Scientist: The target is a DinB family protein from Mucilaginibacter: MTTIAQKLQDSLQQILSNDPWYGPATYDIIENITFEAAYEVPQGSVHSIAGILLHMLGWTQEVTDRMQGQTAGEPAGGDWPDPGHPDDDKWKQLIADFKLANVTLAGVIQKFPGSKWDEPINDHRDPELGGKGVSYQALIEGLIQHHVYHSGQIALLNRIVG

The starting design is a 71-residue minibinder: DDDDDDEELELMEEMDEIFAEAMDILFEVFDDDDDDLDDEELMELFQQADAKANRFEEIMFRPFRRFRRRR

A model of the two together, with the target as the first chain:
């Protein structure tokens, strides 16, 4: 019998590193991008690949905090941190940080009380926008989707700049 | 049959639709056999996907909105 936690962990692992049905896994995509390409901002975009990965990292960390009961807010480094200048060590460290953040999240998912998955997160959103936070399960499903489509954006930008 | 659950279901359905539309735009990138698109066409696809992503993130992740409160 597969628990909700195990299903979510399997889905997260699948899209990050384990042969997703739609195409290459996130880690395969980002590890094949040069640091020069990662910091390019082509005409028509406001974000570089590194900017998108920083955005994904920040939201992974924010979701991890929400899983642990923190009031929903913006990631500590902001929604779209400035990637700064191109640097190979920085790019490699960003990839490593993103991987570590997802390992940390997987651990939080694994330990999450099974009776709480359908409970709302600690969110004080304006009632005009639905009035309640999403469930803890929906939050993780949303982060997985967030990883998938930003991975697609990264792959698309790499075809342009790479 | 709970009408209060209809709001959450509608939100989840909106998220799924946005995700599917974004993925339809991005599937061209995942198919390495299709080299017909030039950089301008790829950038247009990126911008369309980015617009969908912004709505998705507003629903799921948006910061607390102080400007919408009224006295």
């Amino acid at each position: 019998m597969t628990t909700i936690a195990q299903k979510l962990q399997d889905s997260l692992q699948q899209i990050l590193s384990n042969d997703p049905w739609y195409g290459p896994a996130t880690y395969d995509i980002i590890e094949n991008i040069t640091f020069e390409a990662a910091y390019e901002v082509p005409q028509g975009s406001v974000h570089s690949i590194a900017g998108i990965l920083l955005h994904m990292l920040g939201w992974t960390q924010e979701v991890t905090d929400r899983m642990q009961g923190q009031t929903a807010g913006e990631p500590a480094g902001g929604d779209w941190p400035d990637p700064g200048h191109p640097d190979d060590d920085k790019w490699k460290q960003l990839i490593a940080d993103f991987k570590l953040a997802n390992v940390t999240l997987a651990g939080v998912i694994q330990k999450f009380p099974g009776s709480k998955w359908d409970e709302p997160i600690n969110d004080h959103r304006d009632p005009e926008l639905g009035g309640k936070g999403v469930s803890y399960q929906a939050l993780i499903e949303g982060l997985i989707q967030h990883h998938v489509y930003h991975s697609g954006q990264i792959a698309l930008l790499n075809r342009i700049v790479g | 049959d709970d009408d209060d659950d209809d709001e959450e279901l509608e939100l989840m359905e909106e998220m799924d639709e946005i995700f599917a539309e974004a993925m339809d735009i991005l599937f061209e990138v995942f198919d390495d056999d299709d080299d017909d698109l030039d950089d301008e066409e790829l950038m247009e696809l990126f911008q369309q996907a980015d617009a969908k992503a912004n709505r998705f993130e507003e629903i799921m992740f948006r910061p607390f909105r102080r400007f919408r409160r009224r006295r």

How does it sit?

Colleague: Two binder helices lie against a largely helical site. The first rests Phe19 and Leu26 around the target's Val148 and Gly152. The second runs from the target's Ile160, past Gln153 and His146, to Trp59 and Leu139. All structures and binding changes here are a model's predictions, not measurements.

Scientist: Take that as the template. What about Glu28Arg + Glu58Arg + Phe64Gln?

Colleague: Glu28 grazes the target's Arg159, Glu58 has no lasting contact, and Phe64 rests on the target's His124. The mutant scores level with the template. Both arginines stay peripheral, and Gln64 only brushes the target's Arg125 and Asp126, suggesting these positions contribute little here.

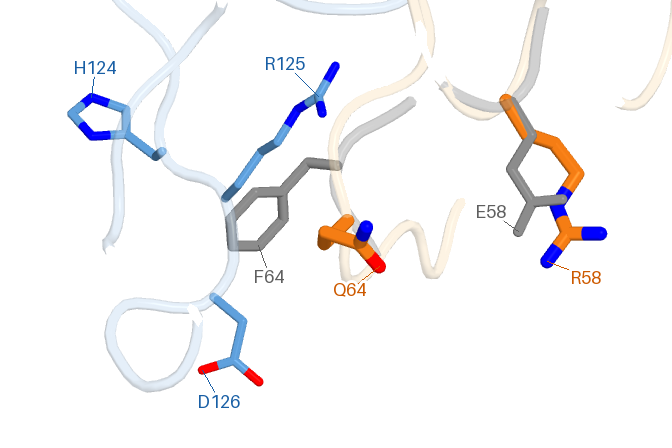
Phe64Gln and Glu58Arg with the target's His124, Arg125 and Asp126, showing old side chains in gray, new ones in orange and target residues in blue. These views use one predicted model apiece and draw its polar contacts as dashes; some don't hold up in repeat predictions, and the text doesn't count them.

Scientist: And Phe46Val?

Colleague: Phe46 nestles among the target's Ser45, Ile52, Gln153 and Leu157. With valine, the modelled interaction gets weaker, and no reliable pose emerges. Valine is probably too short to fill that space.

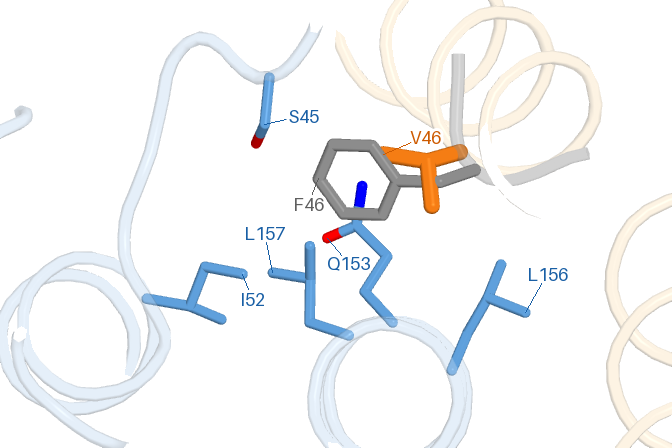
Phe46Val beside the target's Ser45, Ile52, Gln153 and Leu157.

Scientist: What does Ala53Leu do?

Colleague: Ala53 lies against the target's Tyr149 and hydrogen-bonds to it through the backbone. The prediction hardly moves, so alanine stays. Leucine reaches the target's His150 too, but the hydrogen bond disappears, perhaps an even trade.

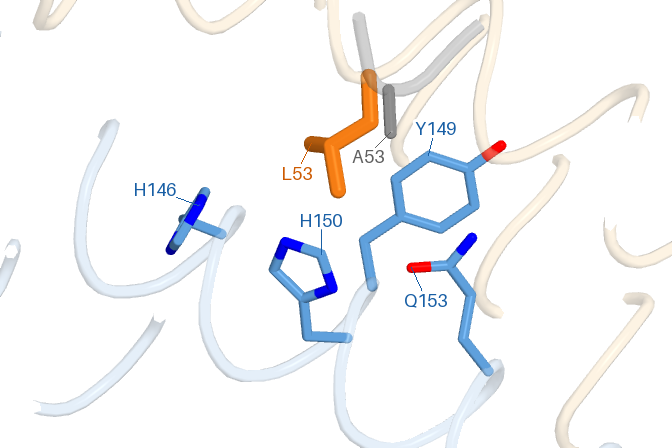
Ala53Leu near the target's Tyr149 and His150.

Scientist: How about Phe19Leu + Glu28Asn + Phe64Leu?

Colleague: Phe19 covers the target's Gln145 and Val148, Glu28 skims its Arg159, and Phe64 meets its His124. This mutant scores below the template. Leu19 and Asn28 keep the same partners, while Leu64 moves to the target's Arg125. Losing aromatic surface may matter, but no single mutation can be blamed.

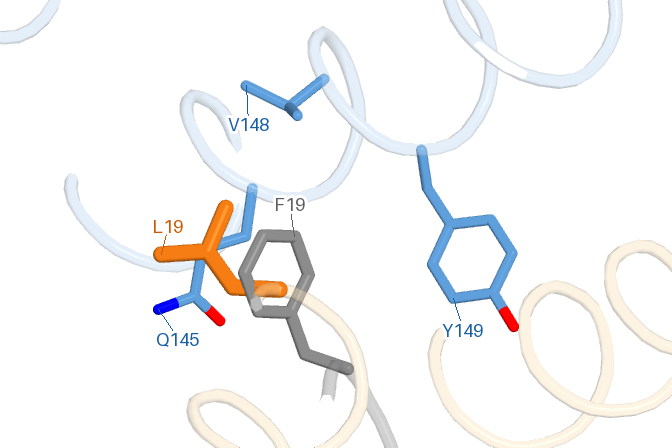
Phe19Leu with the target's Gln145, Val148 and Tyr149.

Scientist: What happens with Phe56Asn?

Colleague: Phe56 spreads over the target's Gly142, Gln145 and His146. By the model, the mutant is less likely to bind, and its placement becomes uncertain. Glycine leaves a flat patch on a helix, which a ring presumably covers better than a short side chain.

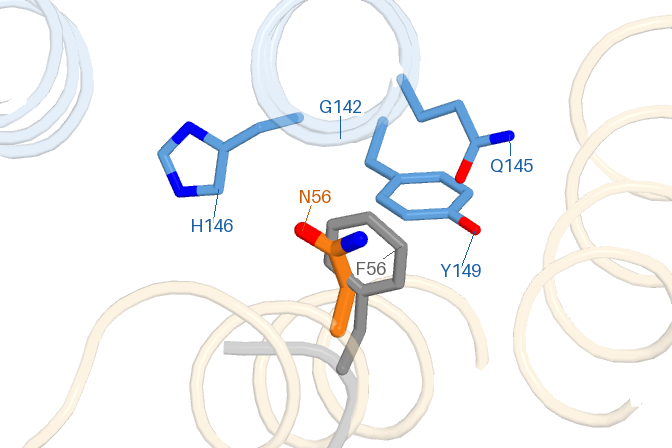
Phe56Asn opposite the target's Gly142, Gln145 and His146.

Scientist: And Met60Ile?

Colleague: Met60 touches the target's Val134, Ala138, Leu139 and Gly142, and its backbone bonds to Arg125. The mutant is expected to be a stronger binder and becomes the template. Isoleucine keeps the target's Val134, Leu139 and Gly142, while the binder's Phe67 gains contact with the target's Asp126. A less flexible side chain may settle into this greasy patch at lower cost.

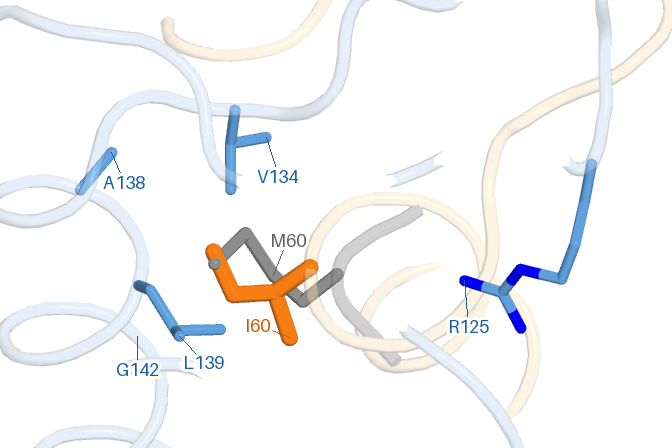
Met60Ile among the target's Val134, Ala138, Leu139 and Gly142.

Scientist: What of Leu26Gln + Phe46Trp?

Colleague: Leu26 sits on the target's Val148 and Gly152, and Phe46 occupies the space by its Ile52 and Leu157. Together the mutations weaken the modelled interaction. Gln26 hydrogen-bonds to the target's Val148 backbone, and Trp46 exchanges Ile52 for Leu156. Burying a polar amide or fitting a larger ring could each be costly.

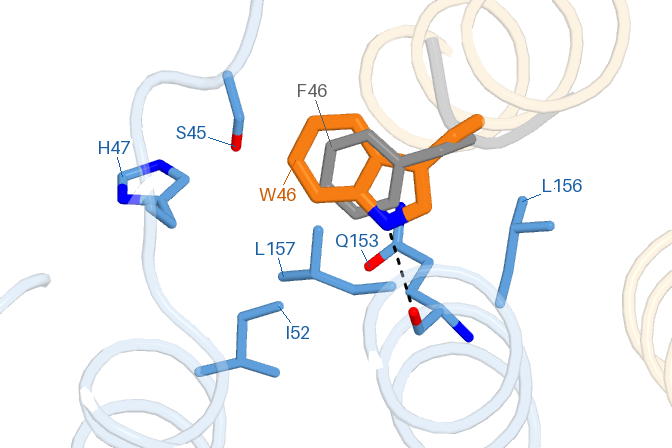
Phe46Trp with the target's Ser45, Ile52, Leu156 and Leu157.

Scientist: Then Phe46Tyr?

Colleague: Again the starting point is the ring between the target's Ser45, Ile52, Gln153 and Leu157. Tyrosine scores above the template and is carried forward. It also trades Ile52 for Leu156, but hydrogen-bonds to the target's Ser45. A similarly sized ring with a hydroxyl seems to suit this partly polar pocket.

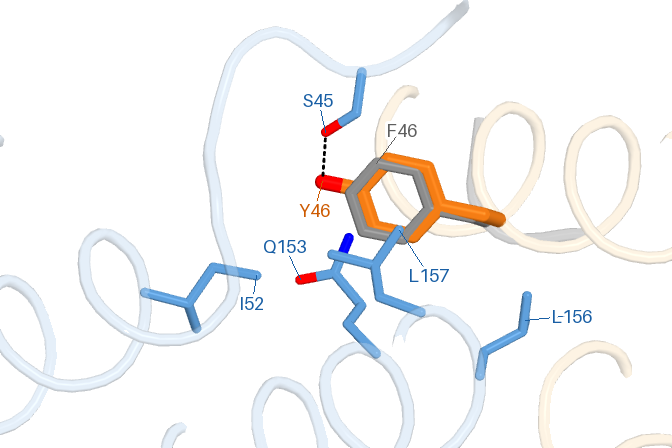
Phe46Tyr beside the target's Ser45, Gln153, Leu156 and Leu157.

Scientist: How does Phe64Pro fare?

Colleague: In this template, Phe64 leans on the target's Glu74. Predicted binding is essentially unchanged, and the template stands. Proline touches the same residue, so this loop position apparently needs no aromatic ring.

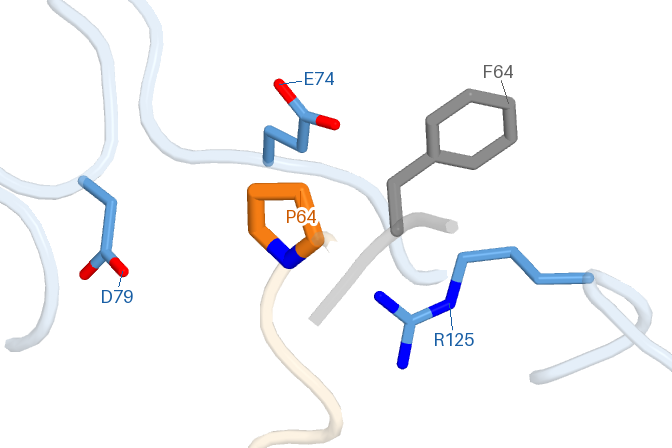
Phe64Pro near the target's Glu74 and Arg125.

Scientist: Consider Leu42His + Ala49Ser + Arg62Gly.

Colleague: Leu42 contacts the target's Leu156, Arg159 and Ile160, and Ala49's backbone bonds to its Tyr149. Arg62 forms a salt bridge with the target's Asp123, but also sits near the positive Arg125. The model finds this mutant more likely to bind, making it the template. His42 keeps leucine's partners, Ser49 adds a hydrogen bond to the target's Gln153, and Gly62 gives up both bridge and repulsion. The binder's Asp35 also pairs with the target's Arg159. Any of these could contribute.

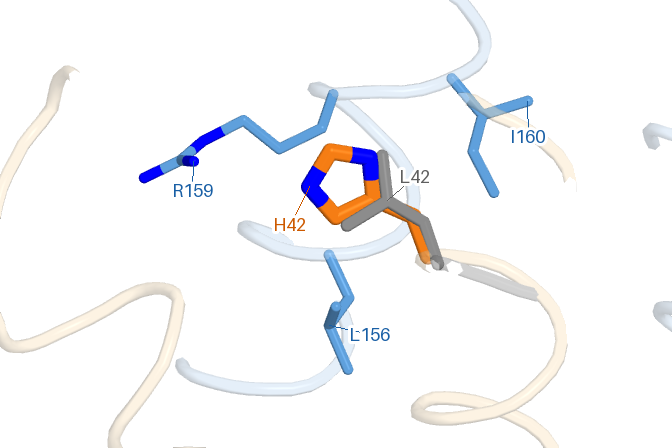
Leu42His against the target's Leu156, Arg159 and Ile160.

Scientist: What about Asp39Lys?

Colleague: Asp39 rests against the target's Ile160. The mutant is expected to be a weaker binder. Lysine keeps that contact, though farther away the binder's Asp50 loses its hydrogen bond to the target's Gln153. The local contacts offer no clear explanation.

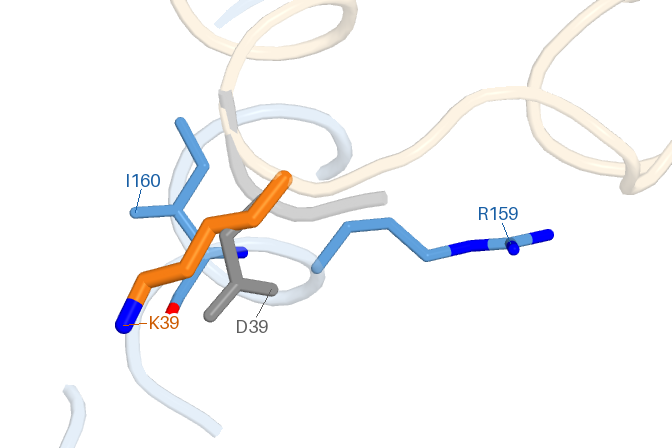
Asp39Lys by the target's Arg159 and Ile160.

Scientist: And Pro63Gly?

Colleague: Pro63, in a loop, just brushes the target's Arg125. The two designs score alike, so proline remains. Glycine makes the same faint contact, suggesting that loop stiffness matters little here.

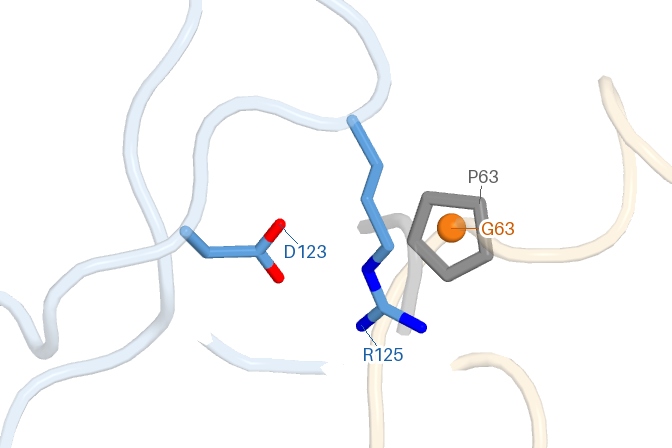
Pro63Gly near the target's Asp123 and Arg125.

Scientist: What does Phe56Val do?

Colleague: Phe56 now lies across the target's Gln145, His146 and Tyr149. The mutant scores below the template. Valine makes no persistent contact with the target. Taken with asparagine, this suggests that the position needs reach and breadth, and hydrophobicity alone is insufficient.

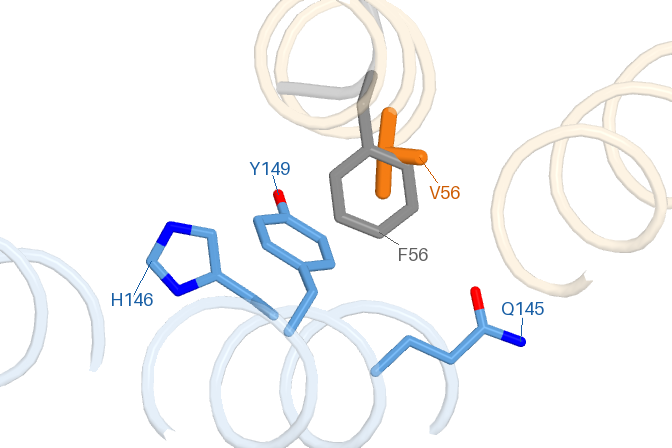
Phe56Val opposite the target's Gln145, His146 and Tyr149.

Scientist: How about Phe19His + Leu26Phe + Glu57Ala?

Colleague: Phe19 contacts the target's Gln145 and Val148, and Leu26 its Tyr149, Gly152 and Gln153. Glu57 hydrogen-bonds to the target's His55, His146 and His150, close to the like-charged Asp79. The modelled interaction is about as strong as before, and the template is kept. The pose shifts, though. His19 bonds to the target's Gln145, Phe26 reaches its Tyr22, Pro24 and Ile29, and Ala57 loses the histidine bonds. New packing and relief from repulsion may offset that loss.

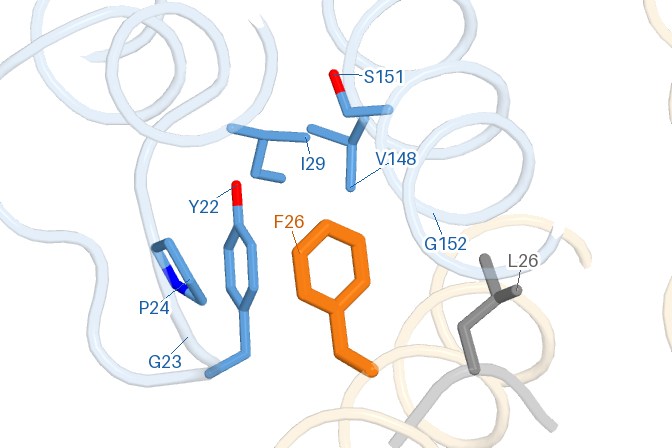
Leu26Phe, with the old binder laid onto the new pose, near the target's Tyr22, Pro24, Ile29 and Gly152.

Scientist: And Ala22Leu + Arg65Ala?

Colleague: Ala22 touches the target's Tyr149, while Arg65 hardly reaches its Leu129. The modelled interaction gets stronger, and this becomes the template. Leu22 stays on Tyr149, Ala65 settles against the target's Asp126 and Leu129, and the binder's Glu57 gains a hydrogen bond to Tyr149. Leucine may cover the ring better, or alanine may allow a closer approach, but their effects cannot be separated.

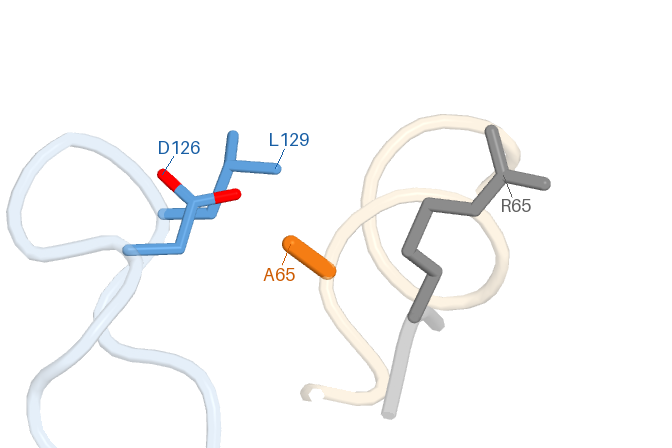
Arg65Ala beside the target's Asp126 and Leu129.

Scientist: What about Asp39Lys + Tyr46Phe?

Colleague: Asp39 meets the target's Ile160. Tyr46 packs against its Ser45, Gln153 and Leu157, now without the hydrogen bond. This mutant scores on a par with the template, which is retained. Lys39 bonds to the target's Ile160 backbone, and Phe46 regains Ile52. Earlier comparisons favored aspartate and tyrosine individually, so those preferences may depend on their surroundings.

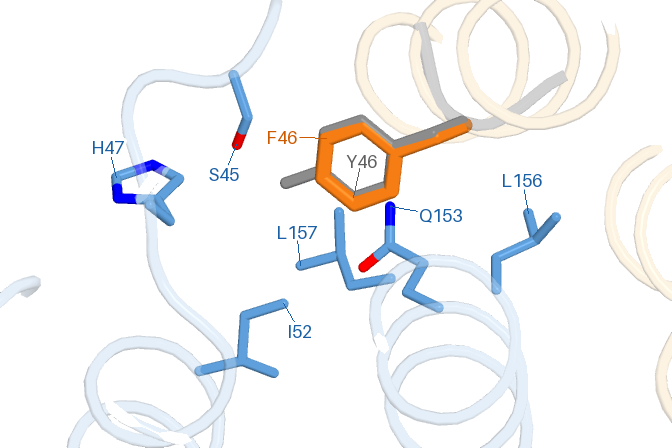
Tyr46Phe among the target's Ser45, Ile52, Gln153 and Leu157.

Scientist: Which design comes out best overall?

Colleague: The one carrying Ala22Leu + Leu42His + Phe46Tyr + Ala49Ser + Met60Ile + Arg62Gly + Arg65Ala. It scores far above the start, with a confidently predicted interface.

Its sequence is: DDDDDDEELELMEEMDEIFAELMDILFEVFDDDDDDLDDEEHMELYQQSDAKANRFEEIIFGPFARFRRRR

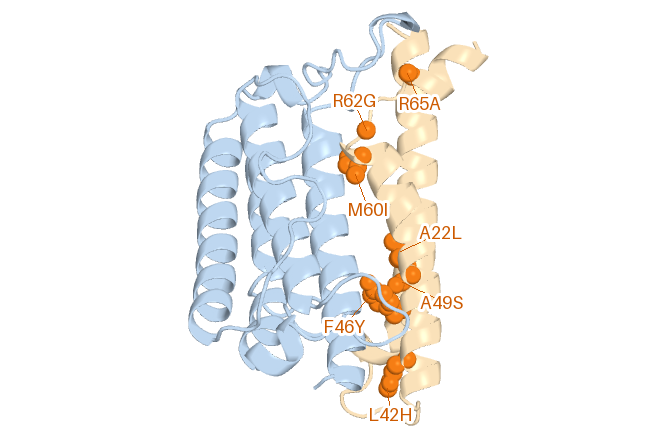
The final complex, with the target in pale blue, the binder in pale orange and side chains that differ from the start as orange spheres.

Scientist: So what does this target want from a binder?

Colleague: The predictions favor aromatic rings at binder positions 46 and 56: tyrosine or phenylalanine by the target's Ser45 and Leu157, and phenylalanine over its Gln145 and Tyr149. They prefer isoleucine to methionine at 60, against the target's Val134 and Leu139.

The best design also lays Phe19, Leu22 and Leu26 along the target's Val148 to Gly152 stretch, and Phe61, never varied, against its Trp59. Polar side chains meet polar partners: Ser49 with the target's Gln153, Asp35 with its Arg159, and Glu57 with its histidines, though those last bonds may be replaceable. Loop positions 63 and 64 look tolerant. The clearest thing to avoid is shrinking the rings at 46 and 56 to short side chains.